The target is a Streptomyces protein annotated as cobalt-precorrin 5A hydrolase / precorrin-3B C17-methyltransferase, possibly just one domain of it. The site is a largely helical surface with adjoining loops and a bit of strand, and the binder is a 112-residue nanobody. Every structure and outcome here is computed, with nothing measured in a lab.

Target sequence: MLADAPRSAHLGTLVVGVGASRGVCADEVAGLVLEVLREAGLPVGAVAELVTVAPKVREPGIVGAAARLGLPLRAHPAEVLARVAVPHPSGAALAALGTPSVAEAAALVGGGQLLVPKRKSRPRDGHPSMATCALVRRPVGTVA

Starting nanobody: EVQLVESGGGLVQAGGSLRLSCVASGIIFSLNFTAWYRQPPGNERDWVATISLDTPDYADSVKGRFTVSRDNAKNTLYLQMNSLEPEDTATYYCWDILRNIWGQGTLVTVSS

Numbering runs sequentially along each chain, with no antibody scheme. Each mutant is built on the incumbent, the best design so far, and compared with it.

Q: Does F33->Q/D57->Y mean a gain, a loss or no change in binding?

A: A large predicted loss, with no reliable pose. Binder F33 in CDR1 lies against target R58 and V63, while D57 in CDR2 forms a salt bridge with target R68. Tyrosine cannot supply that charge, though either mutation could be responsible.

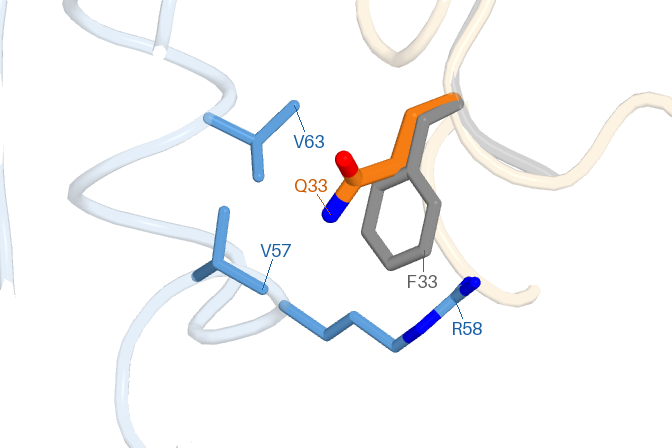
F33->Q overlaid on the starting pose near target V57, R58 and V63, with the old side chain gray, the new one orange and target residues blue. Here and below, any dashes link polar atoms that lie close in one sampled model; the text follows the consensus of the predictions, so the two can differ.

Q: How does F33->W/L98->V rate as a modification?

A: Very harmful, the prediction says, and placement is uncertain. Binder F33 and CDR3's L98 both rest against target R58. Enlarging one while shortening the other may spoil that shared fit.

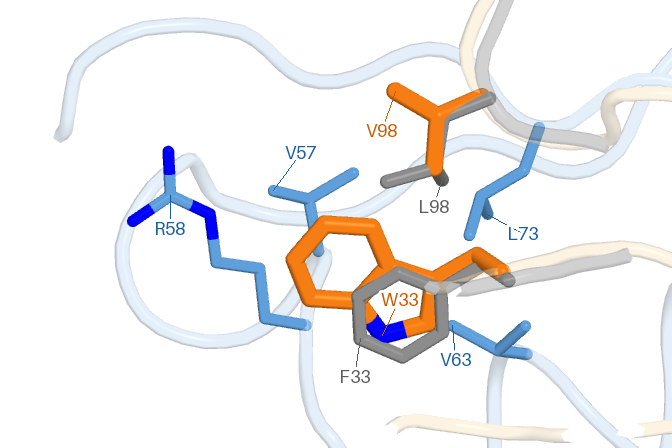
F33->W/L98->V with target V57, R58, V63 and L73.

Q: Would I97->S leave binding unaffected?

A: No, predicted binding drops sharply, and no dependable pose emerges. Binder I97 in CDR3 covers target V63 and A67. A small, polar serine probably leaves this greasy patch poorly filled.

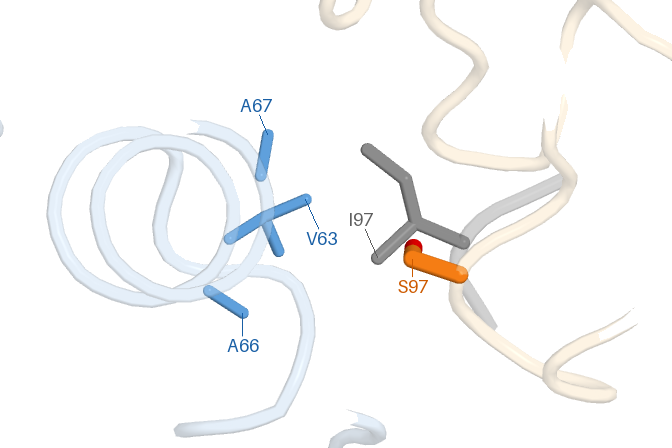
I97->S overlaid on the starting pose near target V63, A66 and A67.

Q: Does T50->I gain or lose affinity?

A: It gains a great deal of predicted affinity and becomes the incumbent. Position 50 in CDR2 touches target A67 before and after, but isoleucine swaps a hydroxyl for more hydrocarbon, which plausibly suits alanine's methyl group in this setting.

Its neighbors adjust too. Binder F33 reaches target V57, W47 reaches A67, and S52 reaches V63. Meanwhile binder Y37 loses its packing with target A67 and its hydrogen bond to the R68 backbone, and W95 leaves target A66. The benefit may lie in this overall reseating.

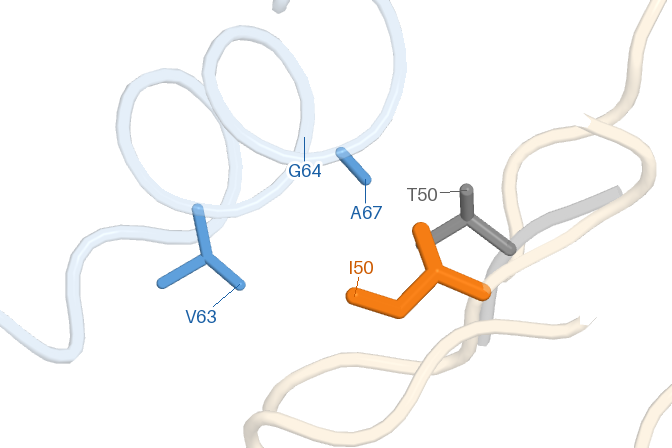
T50->I with target V63, G64 and A67.

Q: Gain, loss or no change from F29->S/S52->G/L53->I/I97->V?

A: A large predicted loss, without a trustworthy pose. In the incumbent, binder I97 nestles among target A66, A67, P72 and L73, and shares a backbone hydrogen bond with L73. Binder S52 and L53 cover target R58, P60 and V63 between them, while F29 makes no consistent contact. Disturbing both patches may be too much.

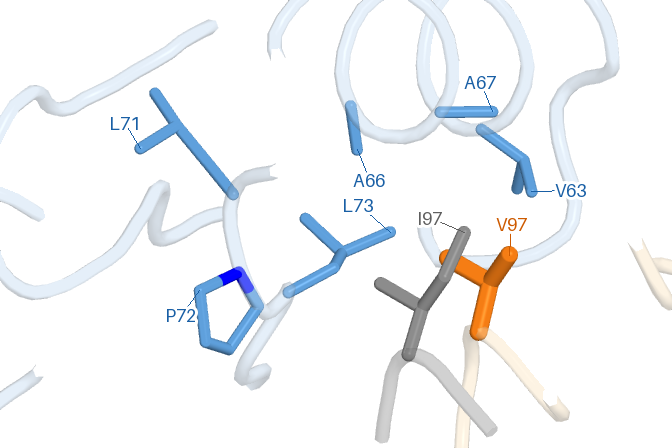
I97->V with target A66, A67, P72 and L73.

Q: Is I97->Y beneficial, harmful or neutral?

A: Very harmful, by prediction, with the pose unresolved. Tyrosine's long ring may not fit where isoleucine meets target A67 and L73. Taken with the serine result, this suggests a need for a medium-sized aliphatic side chain.

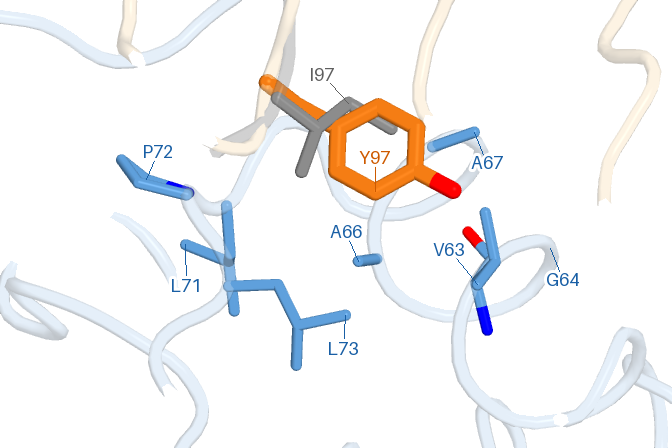
I97->Y overlaid on the incumbent's pose near target A66, A67, P72 and L73.

Q: Is it true that S52->G/D57->R/L98->K/N100->Q would leave binding alone?

A: No, it is predicted to fall steeply, and the binder finds no settled position. Arginine at 57 would face target R68 with like charge, and lysine replaces a leucine now resting on target L73. Binder S52 loses its side chain by target P60 and V63, and N100 lengthens beside target P72. Repulsion is one suspect among several.

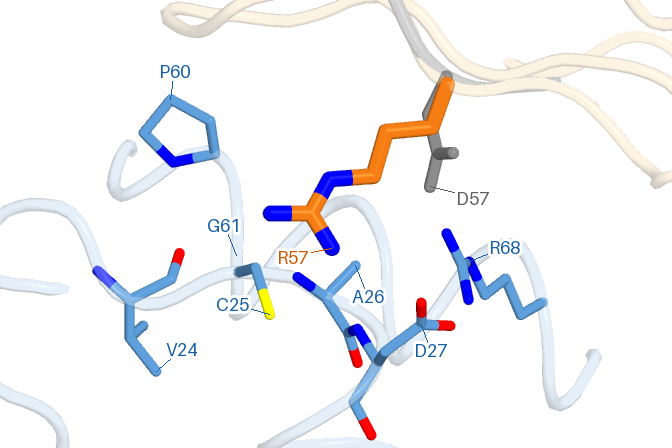
D57->R overlaid on the incumbent's pose near target P60, G61 and R68.

Q: Does S30->A/N32->R/I97->V/L98->H gain or lose affinity?

A: It loses heavily in the prediction, and its placement is unreliable. Binder S30 and N32 only graze the area around target R58, where another arginine could be unwelcome. The CDR3 mutations also remove aliphatic surface beside target L73.

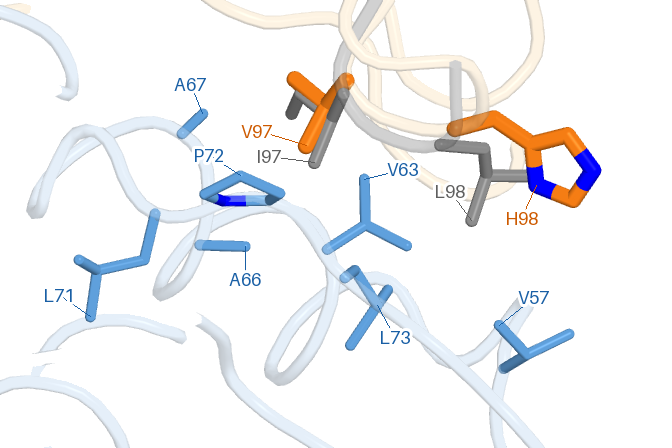
I97->V/L98->H overlaid on the incumbent's pose near target V57, A67 and L73.

Q: Gain, loss or no change from N32->H/F33->L/I97->V/L98->T?

A: A large predicted loss, with no credible pose. Binder N32 is peripheral, but F33 meets target V57, R58 and V63, and I97 and L98 meet target L73. Shrinking these hydrophobic side chains together may loosen the fit. Valine at 97 recurs in losing mutants, though never alone.

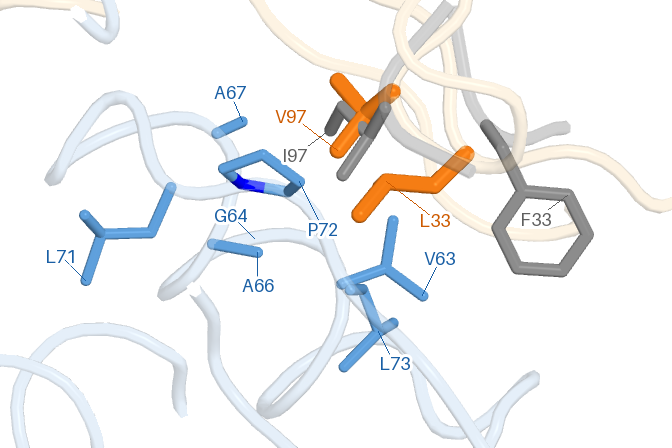
I97->V/F33->L overlaid on the incumbent's pose near target V63, A67 and L73.

Q: How does L53->Y rate?

A: Harmful, most likely. Binder L53 in CDR2 spans target R58 and P60, whereas tyrosine keeps only R58. Losing the nonpolar contact with proline may explain the predicted cost here.

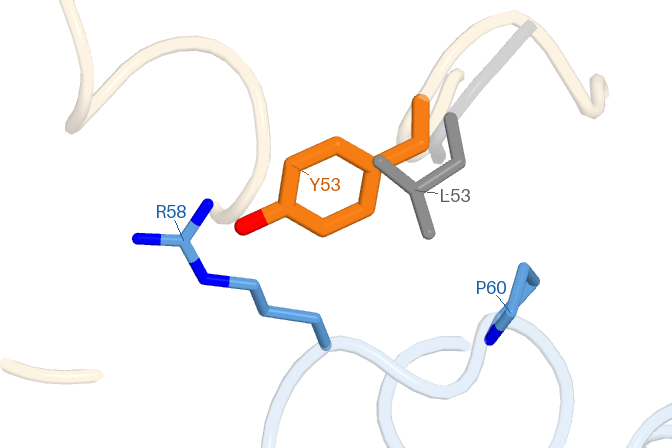
L53->Y with target R58 and P60.

Q: Would L53->I leave binding unaffected?

A: No, predicted binding drops sharply. Isoleucine only brushes target R58 and misses P60, and binder S52 loses target V63. It is the same size as leucine but branches nearer the backbone, so shape seems to matter.

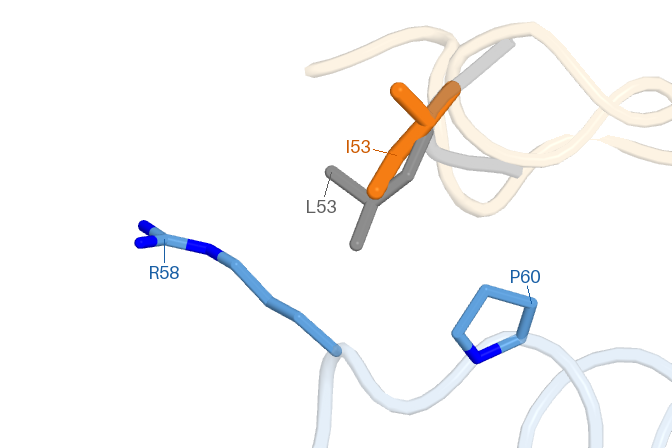
L53->I with target R58 and P60.

Q: Does F33->N/S52->A/L53->Y/L98->V gain or lose affinity?

A: It gains predicted affinity and takes over as incumbent. Binder A52 keeps serine's contacts with target P60 and V63, with a less polar side chain that may suit them. Binder Y53 again holds only target R58, N33 just skims target V63, and V98 lightly touches target V57 and L73.

This thinner packing does not explain the gain, and no single mutation can take credit. Notably, L53->Y was unfavorable alone, so its surroundings appear to matter.

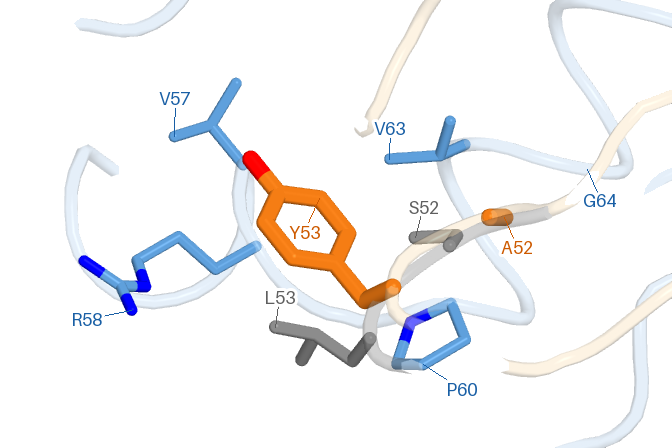
S52->A/L53->Y with target R58, P60 and V63.

Q: Gain, loss or no change from Y53->T/T55->L/D57->E/V98->L?

A: A large predicted loss. Binder T53 trades packing against target R58 for a hydrogen bond to its backbone, and E57 keeps the salt bridge to target R68. Binder L55, L98 and N33 all make firmer contact, with target P60, V57/L73 and V63 respectively. The interface looks fuller, so the contacts offer no clear explanation.

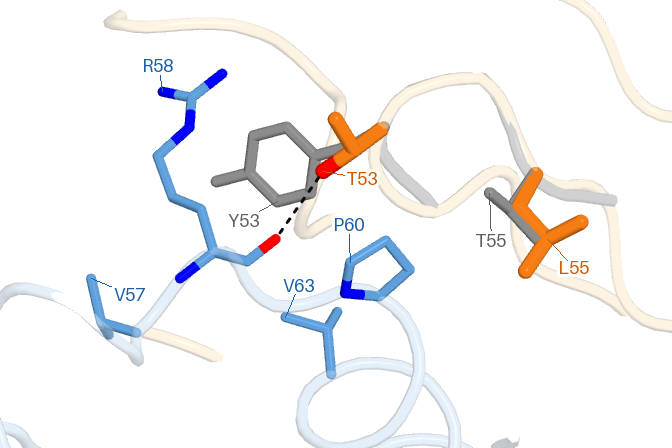
Y53->T/T55->L with target V57, R58, P60 and V63.

Q: How does N32->T/T55->I/D57->S/N100->S rate?

A: Very harmful in the prediction, with the pose in doubt. Serine at 57 cannot form the salt bridge to target R68, and serine at 100 offers target P72 less surface. Binder N32 and T55 have only glancing contacts, so the first two are likelier suspects.

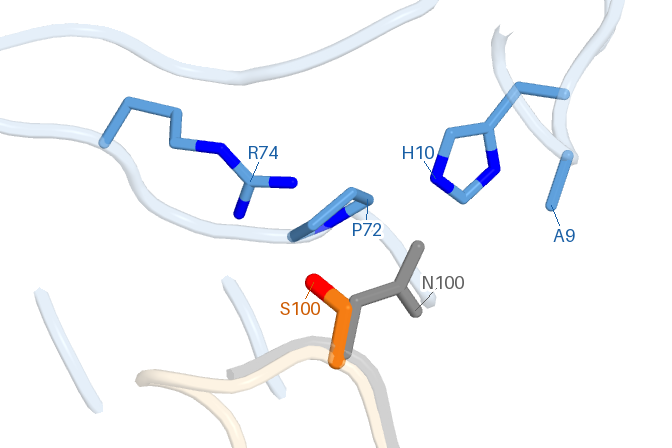
N100->S overlaid on the incumbent's pose near target H10, P72 and R74.

Q: Would F29->S/I50->T leave binding unaffected?

A: No, predicted binding rises, and this mutant becomes the incumbent. Binder position 29 has no lasting target contact either way, and the restored T50 still touches target A67. Elsewhere, binder N33 gains a hydrogen bond to the target V57 backbone and settles against V63, and T55 closes on target P60. Binder I97 gives up packing with target A66 and L73.

The tighter fit of CDR1 and CDR2 may be the benefit, though the two mutations cannot be separated. Isoleucine's earlier advantage at 50 may have depended on the neighbors it had then.

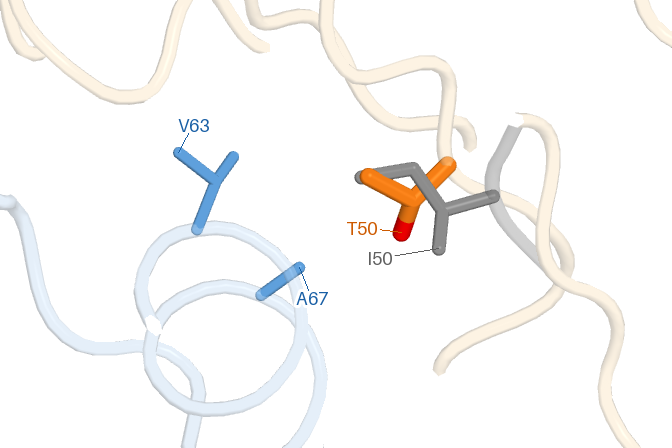
I50->T with target V63 and A67.

Q: Does A35->Y/A52->V/Y53->T/N100->M gain or lose affinity?

A: It loses much predicted affinity and has no convincing pose. Binder A35 sits near target A67, and A52 lies against target P60 and V63, so larger side chains could crowd the helix. The mutant also removes the ring beside target R58 and alters the partner of target P72.

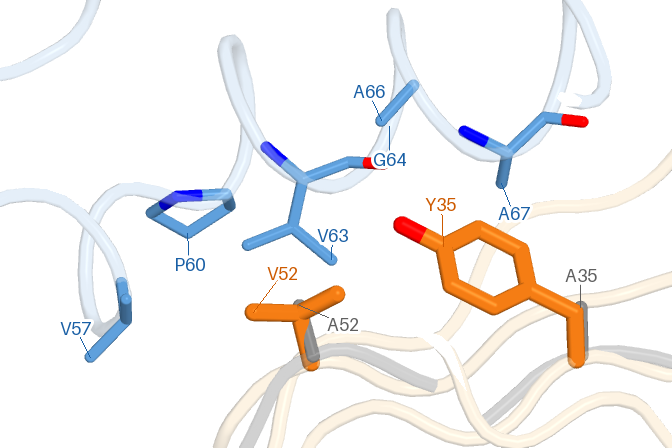
A52->V/A35->Y overlaid on the incumbent's pose near target P60, V63 and A67.

Q: Gain, loss or no change from Y53->F/T55->I/D57->E/V98->L?

A: A large predicted loss, with placement again uncertain. The changes look mild: binder 53 and 55 lose hydroxyls beside target R58 and P60, the acid facing target R68 lengthens, and 98 grows near target L73. D57->E and V98->L also appeared together in an earlier losing mutant, but neither is isolated.

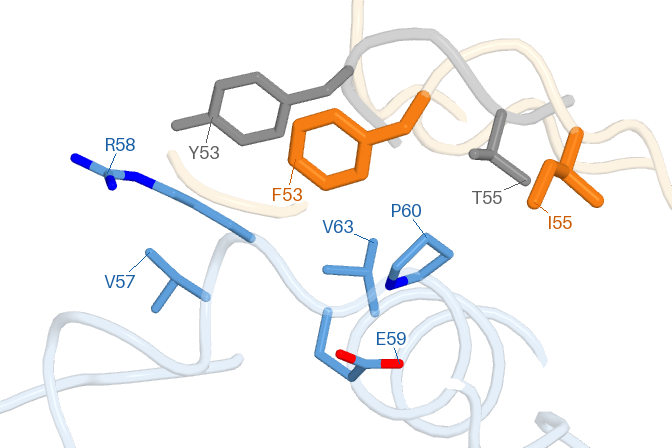
Y53->F/T55->I with target R58, E59, P60 and V63.

The best design overall carries F29->S/F33->N/S52->A/L53->Y/L98->V, with threonine back at 50. It is predicted to bind far better than the start, through a confidently modelled interface.

Final nanobody: EVQLVESGGGLVQAGGSLRLSCVASGIISSLNNTAWYRQPPGNERDWVATIAYDTPDYADSVKGRFTVSRDNAKNTLYLQMNSLEPEDTATYYCWDIVRNIWGQGTLVTVSS

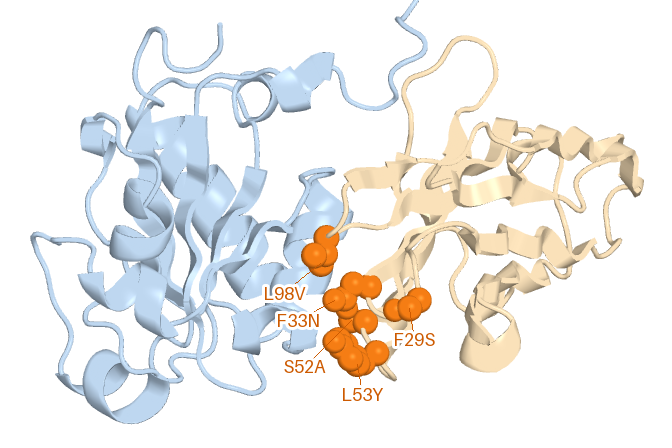
The final complex, with the target pale blue, the binder pale orange and side chains that differ from the start as orange spheres.

So what does this target want? The predictions favor close nonpolar cover around its A67, supplied by binder W47, T50, W95 and especially I97, where both serine and tyrosine fare badly. Either threonine or isoleucine can serve at 50, depending on context. The target's backbone takes hydrogen bonds from binder N33 at V57, Y37 at A67 and G70, and I97 at L73. At the edges, binder N100 meets target P72, while R45 and W102 meet target P6.

The predictions also favor aspartate at binder 57 opposite target R68, although every replacement came with other mutations. A small alanine at 52 fits against target P60 and V63, and leucine or, in the right company, tyrosine at 53 covers target R58. They argue against isoleucine at 53 and, more tentatively, against bulk at 35 and 52 or extra positive charge near the target's arginines.